# Reshaping a minibinder against a fructose-specific PTS component

A methionine on one of the target's helices sat at the heart of this binding site, ringed by hydrophobic side chains from the binder. The target was the fructose-specific IIABC component of a Francisellaceae PTS system, possibly just one domain of it. All structures and binding effects described here were computed, and none was measured in a laboratory.

Target sequence: MNLKALIDKKNIILNLNIESKKRLIEFFANRIADTYPDVSEDLVLKNIYKRERIGNTYIGKNIYIPHCRVENLMTTRLIIVTLKNSYYDDSVNDDIKIAVGVFFPENISTIHMELLKQLALYLKEDKIQQYFQSAENSEDLYNLIINPSNE

Starting binder: KEKSLFNEFTDEEYEQLDKFFEKLLRVLRKVFNTGSSHDDSLDEEKFDRIVAKYLKQMEEFFENKNHNDVDDLFFPDSDRFFEDLLELFDLLQ

Co-folded model of the target and the binder:
């Protein structure tokens, strides 16, 4: 999987101090709108919550992958978060430790579903989960992500 | 009225898109939680075929949409697509 085009290294946030799903969703909406000035933070918030009402985006093994369409976003973008302290999410009966936000442009859906599949298969590997949980700096995690075949 | 090109789908169409993402996520969640063992290399090939079939059916669904009436699209039972994906993946055994 080649994620190089999807992530800016400054959108890898390690050890984020957040204790709830609400705060995590707000962080993602704020971060994407700070990174891309034409993006409306409030519309992103709305779209993440609309998606979550259809069904939880928890994929398993302490990993949450919130996703939505984003108006005025030109290409798909990822924001990667690891939490300083996990929090318990009653709706999934599990702790959340890692969150990968996936933000799609509005104009196409099937290519983005393939991306979601490939992201899930990438995160499924135990070595990837262990590296995400143990990473101490975003540069090393970024380099792992963009060079998966070397390691 | 150039801003009408700004949103290619109606709110209802975006809700349908999110429902397709949810169905895909349900399959991914089952794969994610079932295949922690190292003998799952065959599962990845089955999973790729299942998702490719699902994506092709979704492309046909959206291509048959004239952007005028979603209710007239005969897309048989989307729950059946989910069940077909699970059967091909051996998750229903």
């Amino acid at each position: 999987m080649n994620l190089k085009a999807l992530i800016d290294k400054k959108n890898i946030i390690l050890n984020l101090n957040i204790e709830s799903k609400k705060r995590l969703i707000e962080f993602f909406a704020n971060r994407i709108a700070d990174t891309y000035p034409d993006v409306s933070e409030d519309l992103v918030l709305k779209n993440i919550y609309k998606r979550e009402r259809i069904g939880n985006t928890y994929i398993g093994k302490n990993i949450y992958i919130p996703h939505c369409r984003v108006e005025n976003l030109m290409t798909t973008r990822l924001i990667i978060v690891t939490l300083k302290n996990s929090y318990y999410d009653d709706s999934v009966n599990d702790d959340i430790k890692i969150a990968v936000g996936v933000f799609f442009p509005e104009n196409i859906s099937t290519i983005h579903m393939e991306l979601l599949k490939q992201l899930a298969l990438y995160l499924k590997e135990d070595k990837i989960q262990q590296y995400f949980q143990s990473a101490e700096n975003s540069e090393d995690l970024y380099n792992l992500i963009i060079n998966p075949s070397n390691e | 009225k150039e801003k009408s090109l700004f949103n290619e789908f109606t709110d209802e169409e975006y809700e349908q898109l999110d429902k397709f993402f949810e169905k895909l996520l349900r399959v991914l969640r089952k794969v994610f939680n079932t295949g922690s063992s190292h003998d799952d290399s065959l599962d990845e090939e089955k999973f790729d075929r299942i998702v490719a079939k699902y994506l092709k059916q979704m492309e046909e669904f959206f291509e048959n949409k004239n952007h005028n009436d979603v209710d007239d699209l005969f897309f048989p039972d989307s729950d059946r697509f989910f069940e077909d994906l699970l059967e091909l993946f051996d998750l229903l055994q």

The 93-residue minibinder laid its first helix across that methionine, M113, reaching from the target's R51 to its K124. The binder's second helix covered the target's T110, E114 and K117. Each step mutated the baseline, meaning the best binder found so far.

## Step 1: L25M

The binder's L25, in helix 1, rested against the target's T57. With L25M introduced, the predicted verdict was a large improvement, and this became the baseline. M25 kept that contact and also reached the target's I59, H67 and L116. The longer, flexible side chain probably filled space that branched leucine could not.

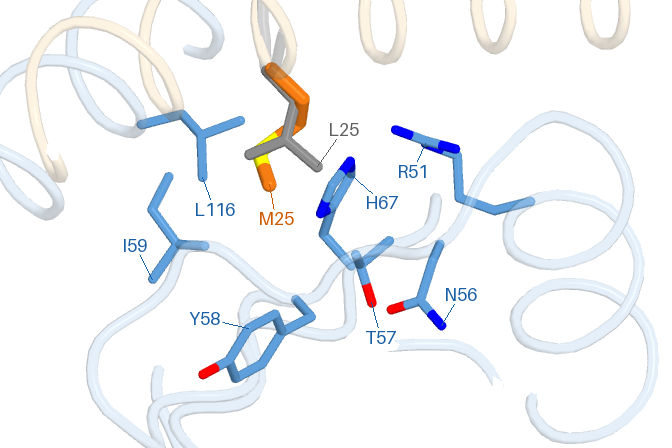
L25M near the target's T57, I59, H67 and L116, with the old side chain gray, the new one orange and target residues blue. In every panel, a dashed line is a polar contact in that particular model; the text follows the consensus of the predictions, so the two can differ.

## Step 2: E22H/F47A

The binder's E22 formed a salt bridge with the target's R51, while F47, in helix 2, leaned on the target's K117 and L121. Modelled binding after E22H/F47A moved sharply downward, so the baseline stayed. The variant had no reliable docked arrangement. Losing the charge, the aromatic ring or both could have been responsible.

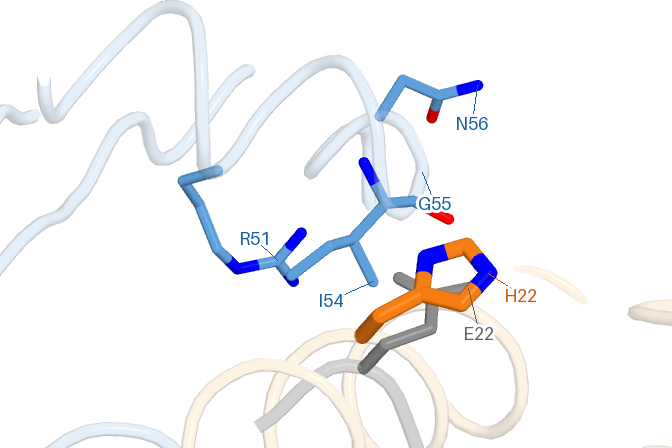
E22H beside the target's R51, I54, G55 and N56.

## Step 3: L5N/D18V/L42Y

The binder's loop residue L5 grazed the target's I108, D18 lay against its R51 and I54, and L42 made no lasting contact. These mutations greatly loosened the predicted grip and were dropped. The complex could not be modelled with confidence. Removing an acid beside an arginine may have hurt, but D18V was not tested alone.

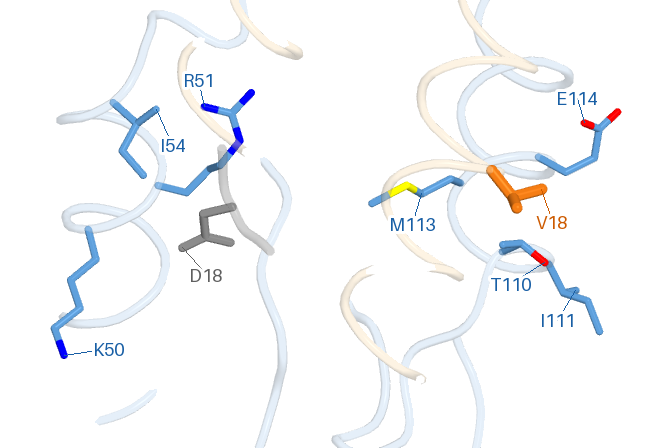
D18V laid onto the earlier pose, near the target's K50, R51 and I54.

## Step 4: F21E/R29K/M58Y

The binder's F21 sat among the target's R51, H67, F104, I108, M113 and L116. R29 hydrogen-bonded to the target backbone at N56 and Y58, and M58 touched the target's S109, T110 and M113. The computed verdict was an improvement, and all three mutations entered the baseline.

E21 formed a salt bridge with the target's R51, which the binder's E22 gave up, and a hydrogen bond with the target's H67. K29 bonded to the target's N56, while Y58 made no steady contact. The polar partners around position 21 plausibly suited a carboxylate, though the gain belonged to the trio.

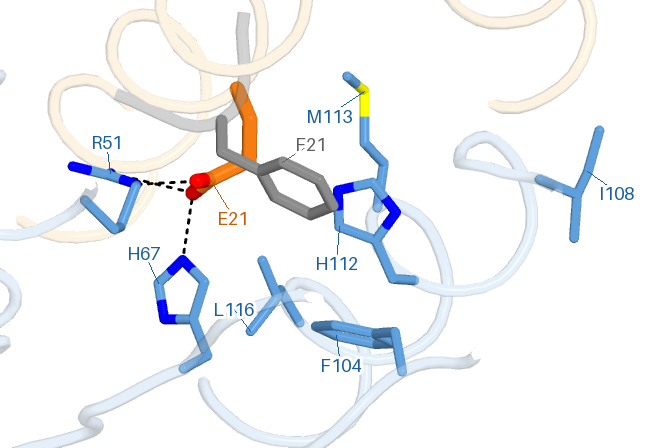
F21E among the target's R51, H67, F104, M113 and L116.

## Step 5: D18P/E22D

Both binder acids touched the target's R51 and I54, and D18 also paired with its R69. Predicted binding fell steeply, and the baseline was retained. D22 made a salt bridge to R51, but P18 kept only the I54 contact. Proline removed a charge pair and may also have distorted helix 1.

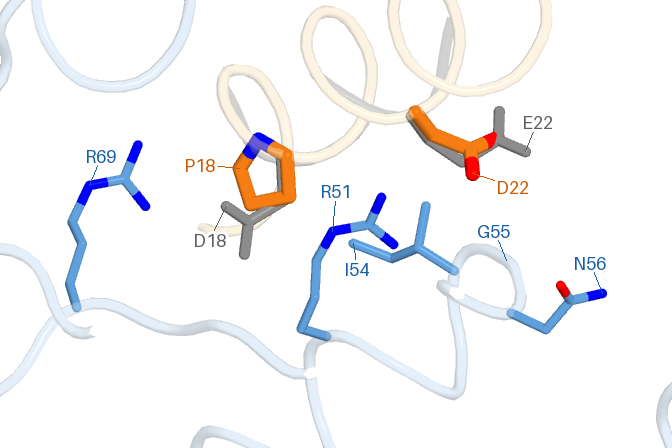
D18P and E22D near the target's R51, I54 and R69.

## Step 6: F32V/L55S

The binder's F32 lay against the target's I59–K61 loop, L123 and K124, while L55 covered the target's T110 and M113. Together, F32V/L55S tightened the modelled grip and gave a new baseline.

V32 kept the loop and K124 contacts, exchanging L123 for A120. S55 hydrogen-bonded to the target's T110, and the binder's E22 regained its salt bridge with R51. Smaller side chains may have let the helices settle better, but their separate contributions were unknown.

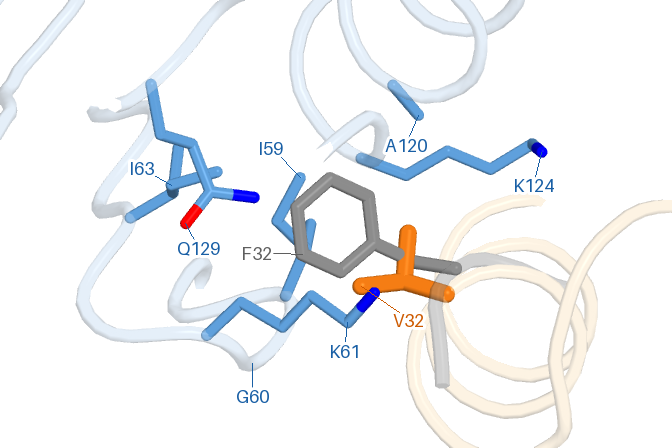
F32V beside the target's I59, G60, K61, A120 and K124.

## Step 7: E22H/E59D/S78F

The binder's E22 paired with the target's R51, E59 brushed its S109, and S78, in helix 3, had no stable contact. The predicted verdict was an impairment, so the mutations were discarded. H22 offered R51 a hydrogen bond in place of the salt bridge, and neither D59 nor F78 engaged the target. The binder's K29 and N33 also lost their hydrogen bonds to the target's N56 and I59, which may have contributed.

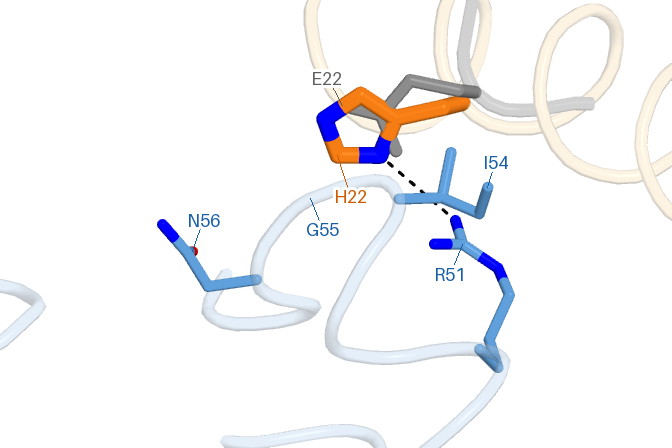
E22H near the target's R51, I54 and G55.

## Step 8: F47L

In this baseline, the binder's F47 spanned the target's M113, E114 and K117. After F47L, computed binding moved far downward, and phenylalanine stayed. L47 reached only K117, and the binder's V31 lost touch with the target's K124. A new salt bridge from the binder's D48 to K117 did not compensate. Leucine apparently lacked the ring's breadth.

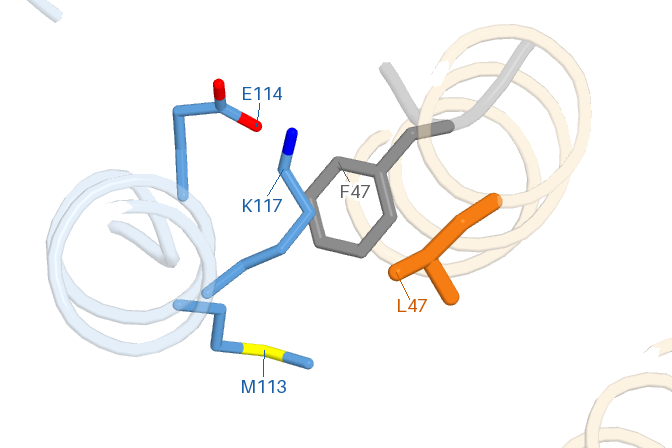
F47L facing the target's M113, E114 and K117.

## Step 9: L24Y

The binder's L24 nestled against the target's M113. Tyrosine there weakened the predicted grip considerably and was not kept. Y24 still touched M113 and even hydrogen-bonded to its backbone, but the binder's V31 lost its contact with K124, and S55 its bond to T110. The bulky ring probably shifted the surrounding interface.

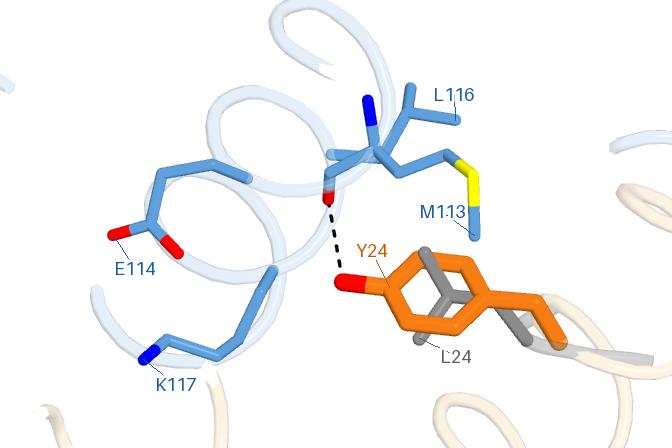
L24Y beside the target's M113, L116 and K117.

## Step 10: E22H/K46L

The binder's E22 held its salt bridge to the target's R51, whereas K46 had no regular partner on the target. The modelled verdict was a large impairment, leaving the baseline unchanged. H22 again replaced the charge pair with a hydrogen bond, and L46 found no contact. A mostly neutral histidine likely suited arginine less well, although K46L may have shared the blame.

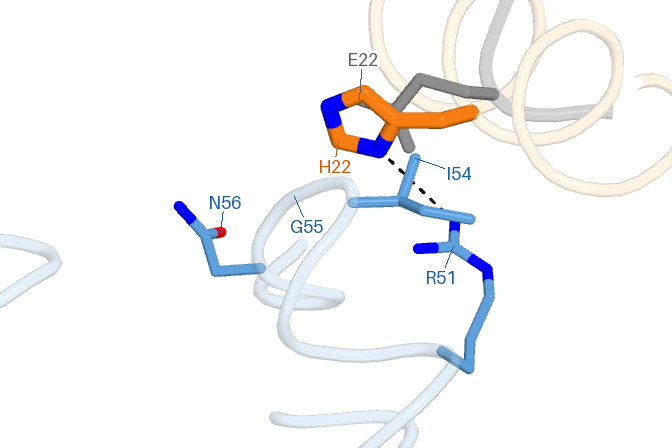
E22H with the target's R51, I54, G55 and N56.

## Step 11: V31L

The binder's V31, late in helix 1, touched the target's K124. Predicted binding dropped markedly with V31L, which was set aside. L31 contacted the target's L121 instead, and the binder's F89 lost its contact with K117. One extra carbon seemed enough to disturb the fit along this target helix.

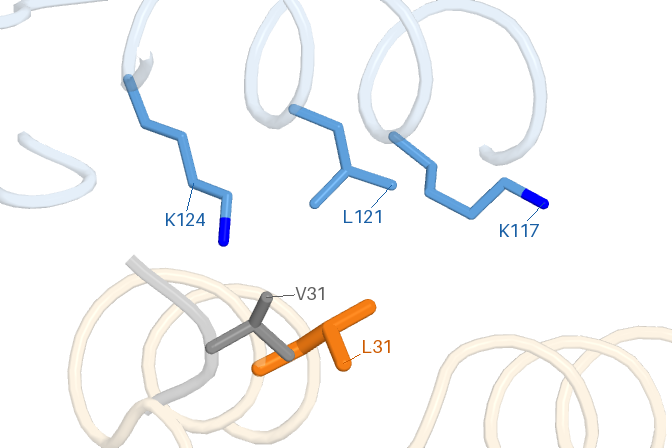
V31L near the target's K117, L121 and K124.

## Step 12: V31L/A52P/F62I

The binder's V31 met the target's K124, while A52 and F62, in helix 2, made no persistent contact. The computed grip became much looser, and the baseline stood. L31 again moved to L121, and P52 and I62 did not engage the target. Proline may have strained helix 2, but V31L alone had already caused a large predicted loss.

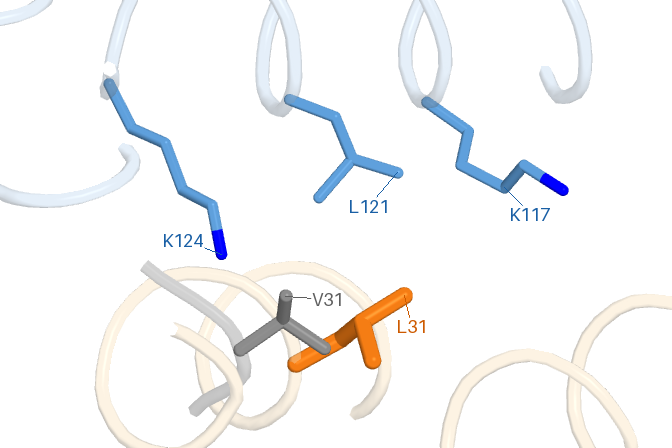
V31L alongside the target's K117, L121 and K124.

## Step 13: L28Y

The binder's L28 fitted against the target's L116, K117 and A120. With L28Y, the predicted verdict was a severe impairment, so leucine remained. No trustworthy pose emerged to show why. This largely nonpolar patch probably had too little room for a hydroxyl-bearing ring.

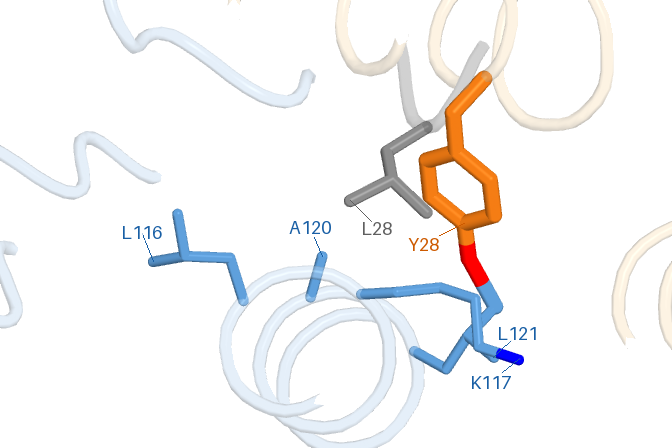
L28Y near the target's L116, K117, A120 and L121.

## Step 14: E21Q/E22H/S55K

The binder's E21 and E22 both paired with the target's R51, E21 also bonded to its H67, and S55 bonded to its T110. Modelled binding moved steeply downward, and none of the mutations was adopted. The binder's placement became uncertain. Removing both acids beside R51 was a plausible cause, though lysine could also have crowded T110.

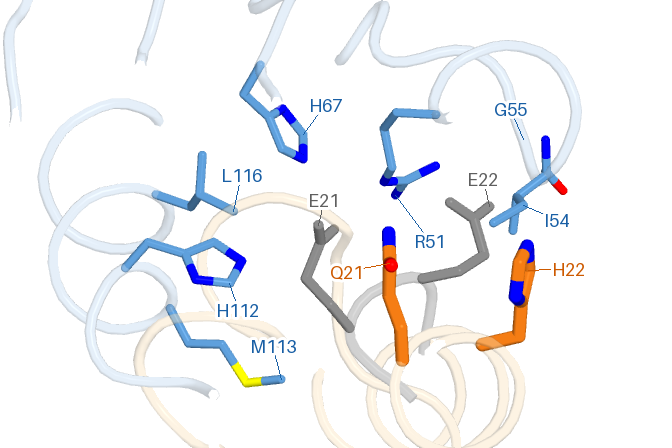
E21Q and E22H laid onto the earlier pose, near the target's R51, I54 and H67.

## Step 15: F47E

The binder's F47 lay across the target's M113, E114 and K117. Glutamate there greatly loosened the predicted grip and was rejected. E47 touched only K117, without forming a salt bridge. As with leucine, the lost coverage of the target helix was the likely cost.

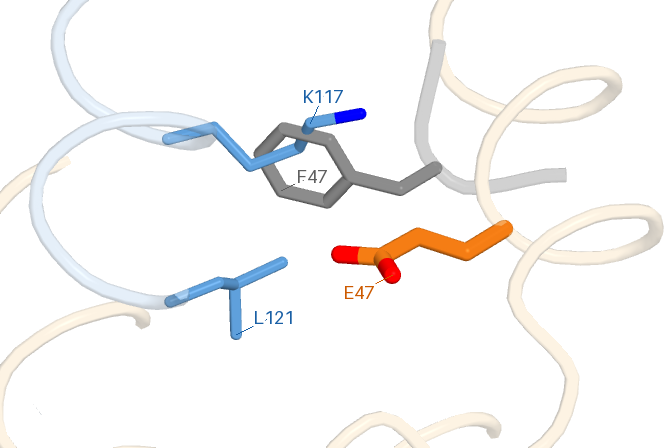
F47E near the target's K117 and L121, with the old binder laid onto the new pose.

## Step 16: F9M/L28R/F89M

The binder's F9 had no steady contact, L28 sat on the target's L116, K117 and A120, and F89, in helix 3, touched its K117 and L121. The computed verdict was a large impairment, and the baseline held. No dependable pose was found. Arginine, like tyrosine, may have been too large and polar for position 28, though its effect was not isolated.

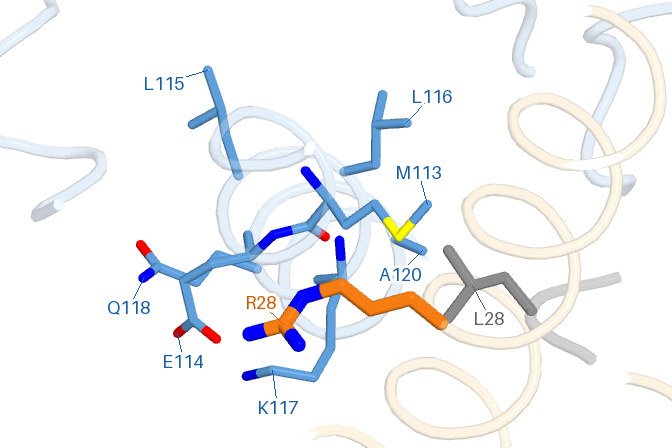
L28R laid onto the earlier pose, near the target's L116, K117 and A120.

## Step 17: F47A

The binder's F47 covered the target's M113, E114 and K117. With F47A alone, predicted binding fell a long way, and the baseline was kept. A47 made no lasting contact, and the binder's F89 lost its hold on K117. This again suggested that the site needed a broad hydrophobic side chain.

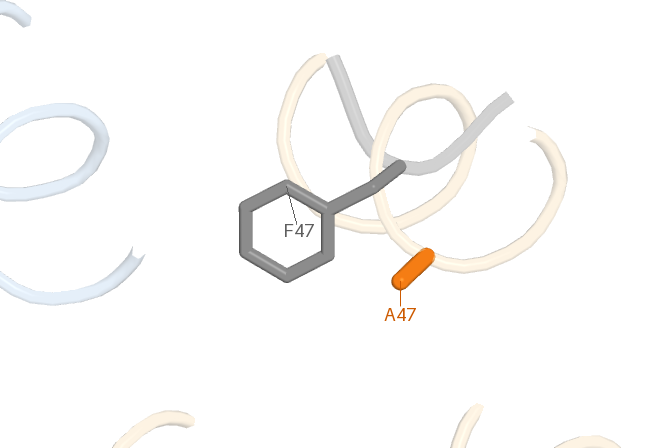
F47A with the old binder laid onto the new pose and no target residue close enough to be drawn.

## What this target wants from a binder

The best design came from step 6 and carried F21E/L25M/R29K/F32V/L55S/M58Y. It was predicted to bind far better than the starting binder, with a confidently modelled interface.

Final binder: KEKSLFNEFTDEEYEQLDKFEEKLMRVLKKVVNTGSSHDDSLDEEKFDRIVAKYSKQYEEFFENKNHNDVDDLFFPDSDRFFEDLLELFDLLQ

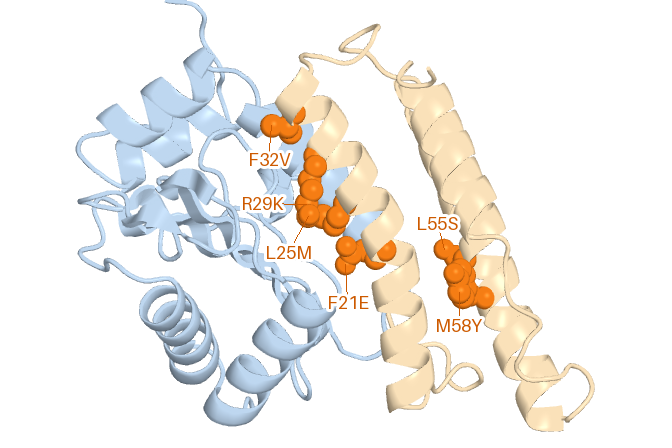
The final complex, with the target pale blue, the binder pale orange and the mutated side chains as orange spheres.

Along the target's M113–K124 helix, the predictions favored closely fitted hydrophobic side chains: the binder's L24, L28, V31 and aromatic F47. Flexible M25, against the target's T57 and H67, gave the only gain traceable to a single mutation.

Around the target's R51, H67 and R69, they favored acids at binder positions 18, 21 and 22. At the edges, K29 and N33 supplied hydrogen bonds to the target's N56–I59 loop, compact V32 lay beside it, and small, polar S55 met the target's T110. These preferences were less certain, since none was tested alone.

The predictions argued against enlarging binder positions 24, 28 or 31, shrinking F47 and, more tentatively, removing those acids or putting proline in the helices. They favored preserving the overall fit, because a new hydrogen bond or salt bridge repeatedly failed to make up for lost packing.